The target was a STAS domain-containing protein from Pseudoalteromonas.

Target sequence: MEIVDLNFQFDKNNNRIVFNAECRLSSISQQKAVHSLLQYLSREHVSMFTLDMSVIEILDLSAELFIYQIVKLLKKNKDKCLIIRTNDQSYQQRKLIKNILKIDQNIQLEFV

Starting nanobody binder, numbered sequentially rather than by an antibody scheme: EVQLVESGGGLVQAGGSLRLSCVASGITLKGNPVAWYRQPPGNERDWVATIFKKDTEQADSVKGRFTVSRDNAKNTLYLQMNSLEPEDTATYYCWDHKNRIWGQGTLVTVSS

The predicted pose of the binder on its target:
């Protein structure tokens, strides 16, 4: 069994996806976890999720795209709802918020 | 005509409780993500709580003090607010995510 130190965490009990402050997801092991979570989010019986990006300081393109994939996936599914936890004090957070709003203008944002 | 109408706001002492109502007409709230937001004086609207199907979520700042619920027979969304603090002073709005409509708001003032 391969033990992987992931740069994001999924709290299944609370349906929360929590990103690390330094979030680089381009490696093969990170991308396997990304794919698995996207499949999980697609399952019909899970209806509400929280995405916590509030502590992100540094991210690569793969992490940025993963965030946008989550937003796109859940916007397309009428049986699912996404709340995003964010901090608008940093340039990265403001950039992410701006791009998320281009995907879903009505996304539910929790500012910390 | 499609409307969301909030009521139940008012002046309350710190530590007190209020119950807000949001009555929908022209649309059915059942099955939609429906939410409470609040706008403190001079500030932007902040997400407070969402109910979708059987699931609820609250902003961390109100968790344990506020409870969101829905009465589908009355087509009404509720927000039970306990242990109110002066920082909870705001105009409270309900939001239907599916139909993208806001209510007119109800003012809550919490005095110390």
């Amino acid at each position: 069994m391969e033990i992987v130190d992931l740069n994001f965490q999924f709290d299944k009990n609370n349906n929360r996806i929590v990103f690390n402050a330094e979030c680089r997801l381009s490696s093969i092991s990170q991308q396997k976890a990304v794919h698995s979570l996207l499949q999980y989010l697609s399952r019909e019986h899970v209806s509400m999720f929280t995405l916590d990006m509030s502590v992100i300081e540094i991210l690569d393109l793969s992490a940025e795209l993963f965030i946008y994939q989550i937003v796109k996936l859940l916007k397309k599914n009428k049986d699912k709802c996404l709340i995003i936890r964010t901090n608008d004090q940093s340039y990265q957070q403001r950039k992410l918020i701006k791009n998320i709003l281009k995907i879903d203008q009505n996304i539910q944002l929790e500012f910390v | 005509e499609v409307q969301l109408v909030e009521s139940g706001g008012g002046l309350v002492q710190a530590g007190g409780s209020l119950r807000l109502s949001c009555v929908a007409s022209g649309i059915t709230l059942k099955g939609n993500p429906v939410a409470w937001y609040r706008q403190p004086p001079g500030n932007e609207r902040d997400w407070v709580a969402t109910i979708f199907k059987k699931d609820t979520e609250q902003a961390d700042s109100v968790k344990g003090r506020f409870t969101v619920s829905r009465d589908n027979a009355k087509n009404t969304l509720y927000l039970q607010m306990n242990s109110l603090e002066p920082e909870d002073t705001a105009t409270y709005y309900c939001w239907d995510h599916k139909n993208r409509i806001w209510g007119q708001g109800t003012l809550v003032t919490v005095s110390s």

All structures and outcomes described here were computed, and no affinity was measured.

## Variant 1: Glu57→Asn

Introducing Glu57→Asn into the binder's CDR2 gave a decline in predicted binding. Glu57 had formed a salt bridge with target Arg16 and packed against target Met48 and Ile83. The variant could not be placed reliably, perhaps because the shorter asparagine could not reach this patch. The starting design remained the parent sequence.

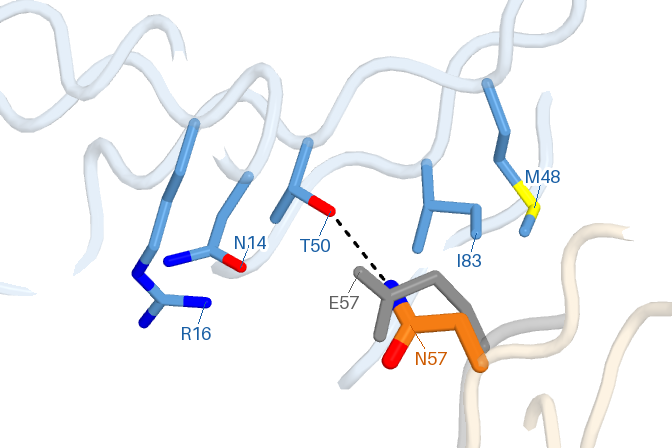
Glu57→Asn near target Arg16, Met48 and Ile83, with the old side chain gray, the new one orange and target residues blue. Each close-up shows one of several predicted models, with close polar atoms joined by dashes; the text goes by what most predictions agree on, which may be fewer bonds.

## Variant 2: Phe52→Pro

For Phe52→Pro in CDR2, predicted affinity fell far below that of the parent sequence. The phenylalanine ring had rested against target Ser47, Asp79, Lys80 and Cys81. No dependable binding mode emerged with proline, which offers much less surface and constrains the backbone.

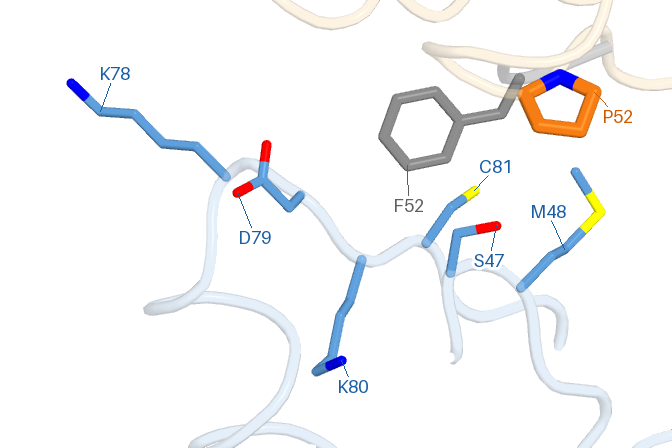
Phe52→Pro, overlaid on the parent pose, near target Ser47, Asp79, Lys80 and Cys81.

## Variant 3: Phe52→Leu

Phe52→Leu appeared to leave predicted affinity much lower, with no well-defined complex. Leucine is hydrophobic and lacks proline's backbone constraint, so the two results suggested that this site needed the broad, flat surface of an aromatic ring.

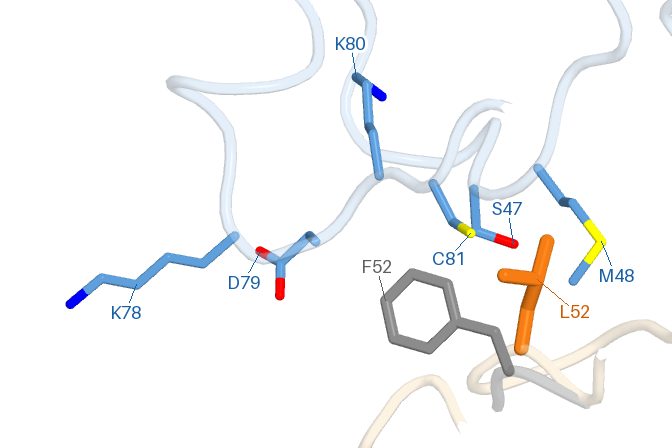
Phe52→Leu, overlaid on the parent pose, near target Ser47, Asp79, Lys80 and Cys81.

## Variant 4: Thr50→His

With Thr50→His in CDR2, the binder was predicted to underperform the parent sequence by a wide margin. The threonine had hydrogen-bonded to target Gln108. Histidine can also form hydrogen bonds, but its ring may have been too bulky here, and the variant's placement was uncertain.

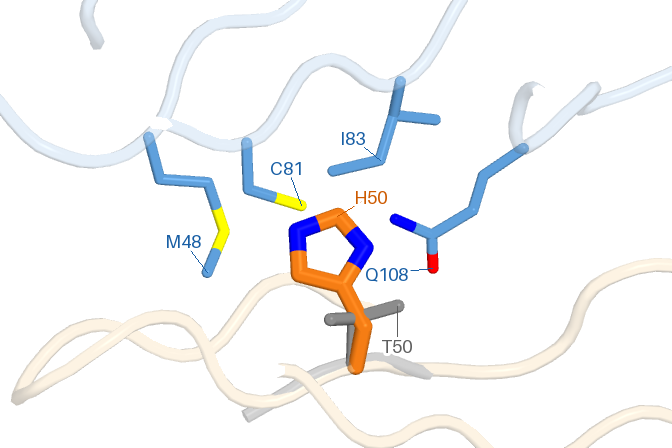
Thr50→His, overlaid on the parent pose, near target Cys81, Ile83 and Gln108.

## Variant 5: Ile51→Tyr and Lys53→Arg

Introducing Ile51→Tyr and Lys53→Arg into CDR2 produced little shift in predicted binding. Ile51 had grazed target Met48, while Lys53 had packed against target Asp79 and formed a salt bridge with it. The variant adopted a different pose, in which Tyr51 made no consistent contact and Arg53 lay against the like-charged target Arg94. The tie therefore did not show that the original interface tolerated either edit, and neither was retained.

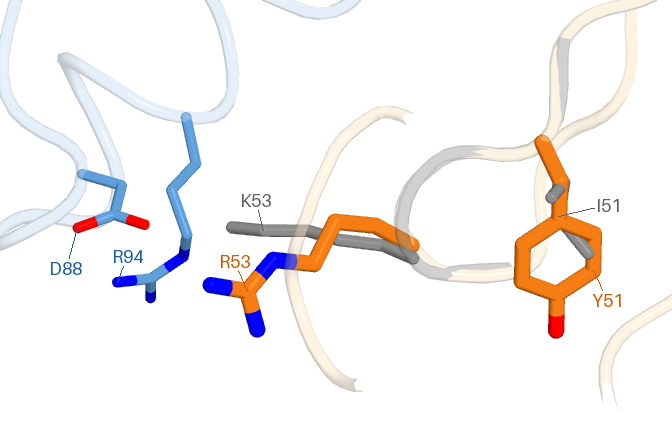
Ile51→Tyr and Lys53→Arg near target Asp88 and Arg94, with the old binder overlaid on the new pose.

## Variant 6: Thr56→Ile

For Thr56→Ile in CDR2, predicted affinity stayed close to that of the parent sequence. Both side chains only brushed target Met48, so the added hydrophobicity probably had little to act on. Elsewhere, binder Phe52 gained packing against Met48, while binder Lys53 lost its packing on target Asp79 and binder Asp60 lost its salt bridge to target Arg16. The edit was not kept.

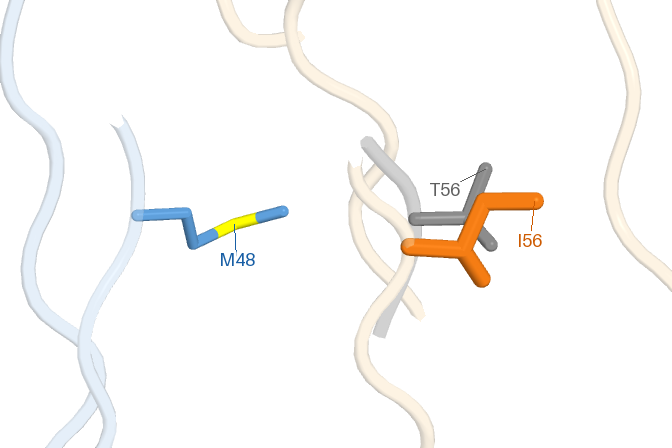
Thr56→Ile beside target Met48.

## Variant 7: Asp55→Tyr and Arg100→Gln

Together, Asp55→Tyr and Arg100→Gln appeared to leave predicted affinity far lower. Asp55 in CDR2 had hydrogen-bonded to target Ser47 and packed against Met48, and Arg100 in CDR3 had rested on target Asn106. No credible pose was found. Replacing a compact hydrogen-bond acceptor with a large ring could have contributed, but the two effects could not be separated.

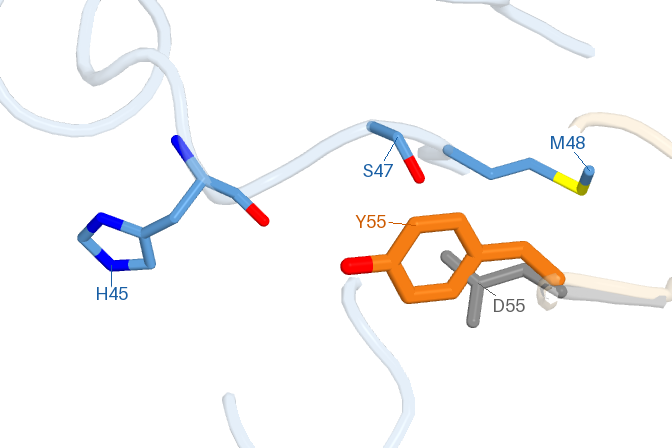
Asp55→Tyr, overlaid on the parent pose, near target His45, Ser47 and Met48.

## Variant 8: Ala59→Tyr

With Ala59→Tyr in CDR2, the binder was predicted to fall well short of the parent sequence. The alanine methyl group had packed against target Glu110. The variant had no trustworthy pose, suggesting too little room for a tyrosine ring.

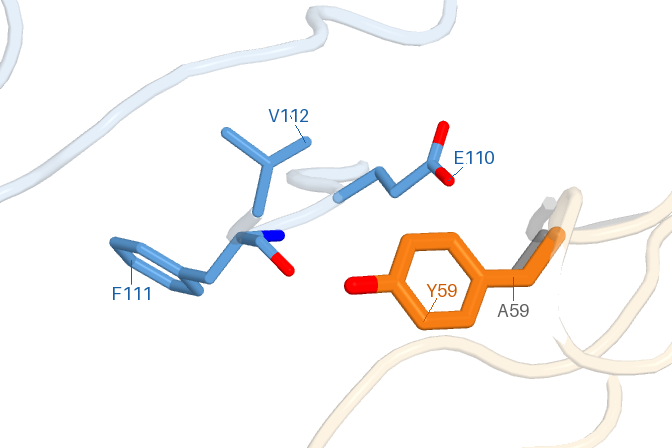
Ala59→Tyr, overlaid on the parent pose, near target Glu110, Phe111 and Val112.

## Variant 9: Thr50→Ile and Arg100→Tyr

Introducing Thr50→Ile and Arg100→Tyr brought a decline in predicted binding, and the complex was poorly defined. Isoleucine lacks the hydroxyl needed to preserve the binder's side-chain hydrogen bond to target Gln108, and tyrosine replaced a flexible cation beside target Asn106 with a rigid ring. Either edit could have been responsible.

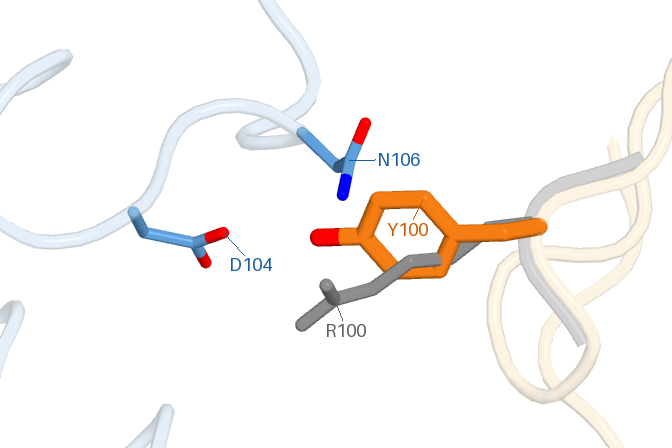
Arg100→Tyr, overlaid on the parent pose, near target Asp104 and Asn106.

## Variant 10: Pro33→Thr

For Pro33→Thr in CDR1, predicted affinity dropped sharply from that of the parent sequence. Proline had packed against target Cys81, whereas the threonine variant could not be positioned with confidence. Its short, branched side chain may have lost that fit without reaching a polar partner in return.

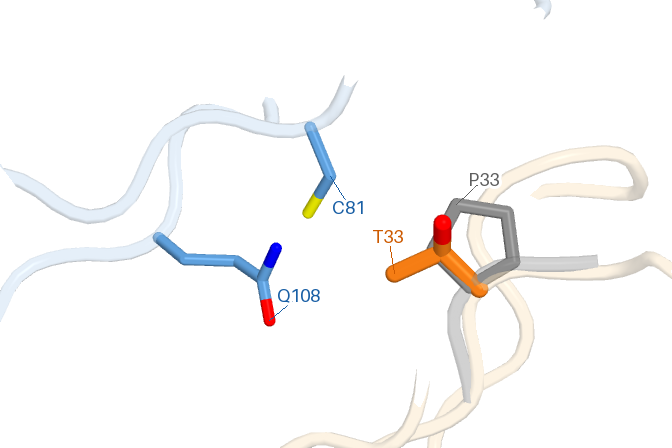
Pro33→Thr, overlaid on the parent pose, near target Cys81 and Gln108.

## Variant 11: Ala59→Val

Ala59→Val appeared to leave predicted affinity much lower, again without a reliable pose. Valine adds only two methyl groups to alanine. Taken with the tyrosine result, this suggested very little clearance against target Glu110.

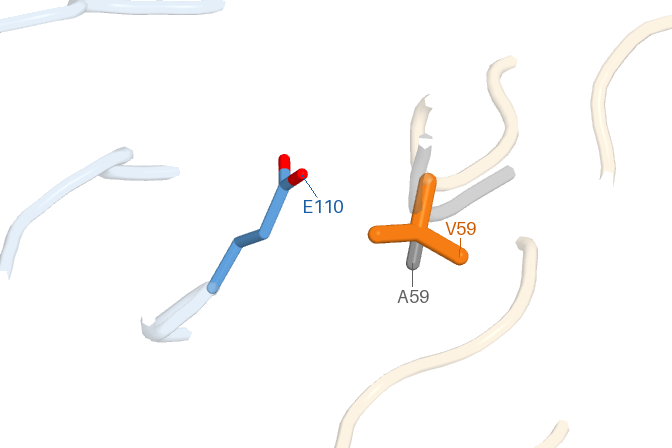
Ala59→Val beside target Glu110.

## Variant 12: Glu57→Asp

With Glu57→Asp in place, the binder was predicted to perform far worse than the parent sequence, and its binding mode was unresolved. Aspartate kept the charge that had paired with target Arg16 but was one methylene shorter. As with asparagine, inadequate reach toward target Met48 and Ile83 was a plausible cause.

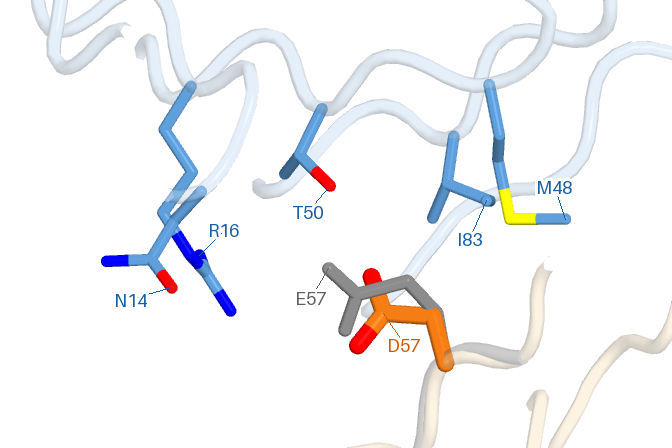
Glu57→Asp, overlaid on the parent pose, near target Arg16, Met48 and Ile83.

## Variant 13: His97→Leu

Introducing His97→Leu into CDR3 caused a large decline in predicted binding. Histidine had packed against target Asn106, and no convincing complex formed with leucine. A purely hydrocarbon side chain was probably a poor partner for this polar target loop.

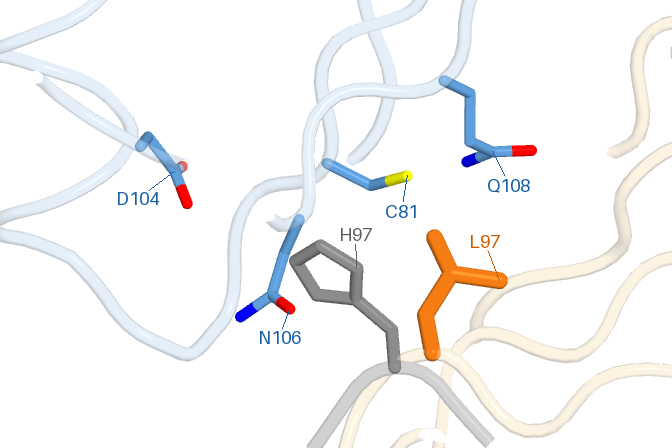
His97→Leu, overlaid on the parent pose, near target Asp104, Asn106 and Gln108.

## Variant 14: Pro33→Asn and Arg100→Lys

For Pro33→Asn with Arg100→Lys, predicted affinity improved over the parent sequence. Asn33 exchanged proline's packing on target Cys81 for a hydrogen bond to target Gln108, which its amide may have reached more readily than threonine's hydroxyl. Lys100 preserved the positive charge and the packing on target Asn106.

Binder Thr50 also gained packing on Gln108, and binder Lys53 hydrogen-bonded to the backbone of target Asp79, although binder Asp60 lost its salt bridge to target Arg16. Neither edit was tested alone, so the credit could not be divided. Both were carried into the new parent sequence.

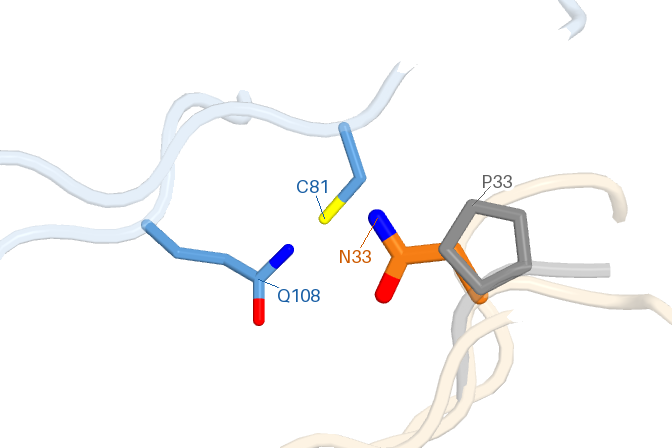
Pro33→Asn near target Cys81 and Gln108.

## Variant 15: His97→Asn

His97→Asn appeared to leave predicted affinity higher. In the new parent, histidine made only glancing contact with target Asp104 and Asn106, and asparagine merely grazed Asn106. Hydrogen bonds from binder Trp47 to target Gln108 and from binder Lys53 to the target Asp79 backbone were lost, so the contacts did not explain the gain. A small polar residue may have suited this loop in a way leucine did not. The edit joined the parent sequence.

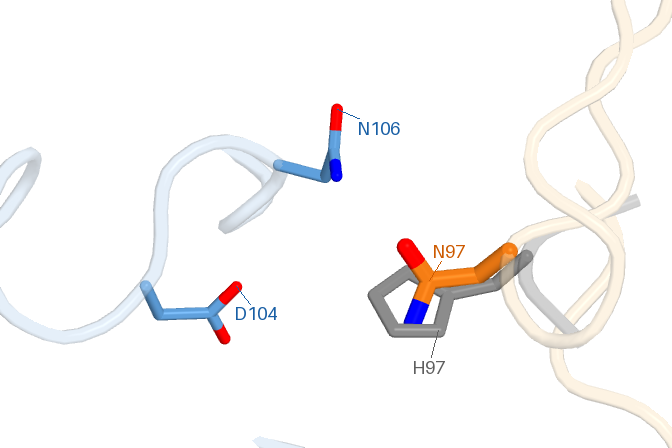
His97→Asn near target Asp104 and Asn106.

## Variant 16: Glu57→Arg

With Glu57→Arg in place, the binder was predicted to outperform the parent sequence. By this stage Glu57 only packed against target Ile83, without its earlier salt bridge. Arginine packed against both Met48 and Ile83 and hydrogen-bonded to the backbone of target Asn14 and Met48. Given the losses with asparagine and aspartate, length seemed to matter more here than negative charge.

Elsewhere, binder Asn33 gained a hydrogen bond to target Asn106, binder Tyr37 packed on target Gln108, and binder Lys53 recovered its bond to the target Asp79 backbone. Binder Lys63 no longer lay near the like-charged target Arg16, while binder Trp95 and Lys100 lost their packing on Asn106. This variant became the parent sequence.

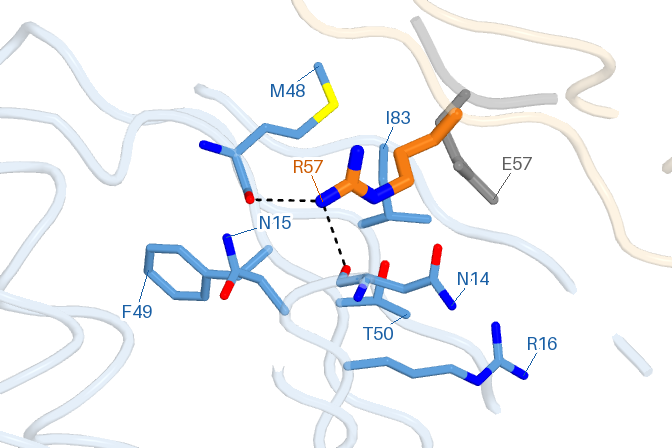
Glu57→Arg near target Asn14, Arg16, Met48 and Ile83.

## Variant 17: Ala59→Gly

Introducing Ala59→Gly gave no clear shift in predicted binding. Alanine now made only marginal contact with target Glu110, as did glycine, and binder Asn33 gained packing on target Cys81. The position thus seemed to tolerate losing a methyl group but not gaining bulk. Alanine was retained.

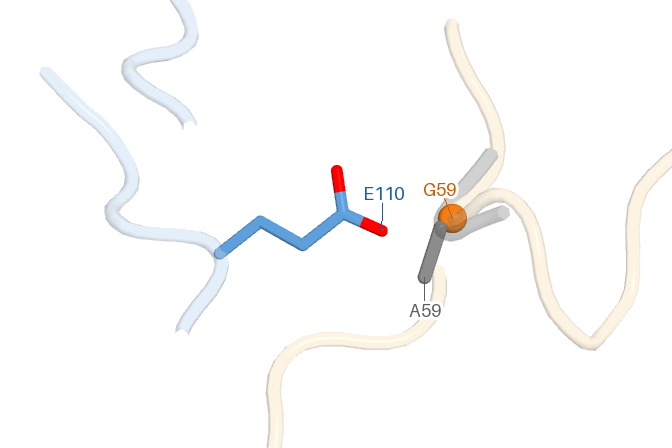
Ala59→Gly beside target Glu110.

## Final design and interface preferences

The best design was variant 16, carrying Pro33→Asn, Glu57→Arg, His97→Asn and Arg100→Lys. Its predicted binding was far better than that of the starting design, and its interface was modelled with confidence.

Final sequence: EVQLVESGGGLVQAGGSLRLSCVASGITLKGNNVAWYRQPPGNERDWVATIFKKDTRQADSVKGRFTVSRDNAKNTLYLQMNSLEPEDTATYYCWDNKNKIWGQGTLVTVSS

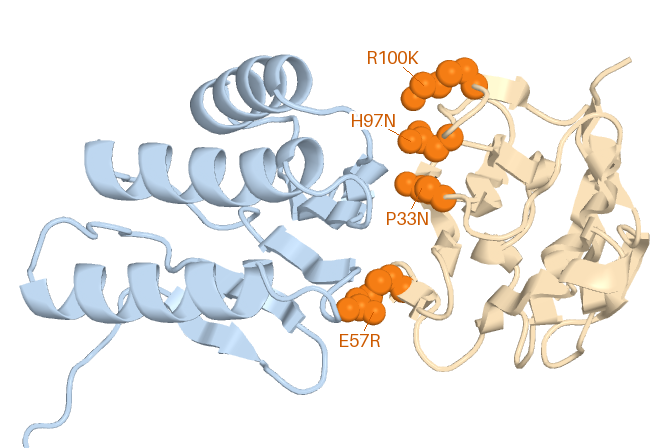
The final complex, with the target pale blue, the binder pale orange and side chains that differ from the start shown as orange spheres.

The predictions favored compact polar side chains facing target Gln105, Asn106 and Gln108. In the final model, binder Asn33 hydrogen-bonded to Asn106 and Gln108, Thr50 to Gln108, and Asn97 to Asn106 and the Gln105 backbone. The binder's Ala35, Tyr37 and Trp47 packed around Gln108, with Trp47 also covering target Ile83 and Glu110.

In CDR2, they favored an aromatic ring at position 52, against target Ser47, Met48 and Asp79 through Cys81, and a long hydrogen-bond donor at 57 that could span Met48 and Ile83 and reach the target backbone. Binder Lys53 and Asp55 bonded to target Asp79 and Ser47, and framework Asp60 formed salt bridges with target Arg16 and Arg85, although none of these three was tested alone.

The predictions argued against proline or leucine at binder position 52, short side chains at 57, anything larger than alanine at 59, histidine at 50, threonine at 33 and leucine at 97.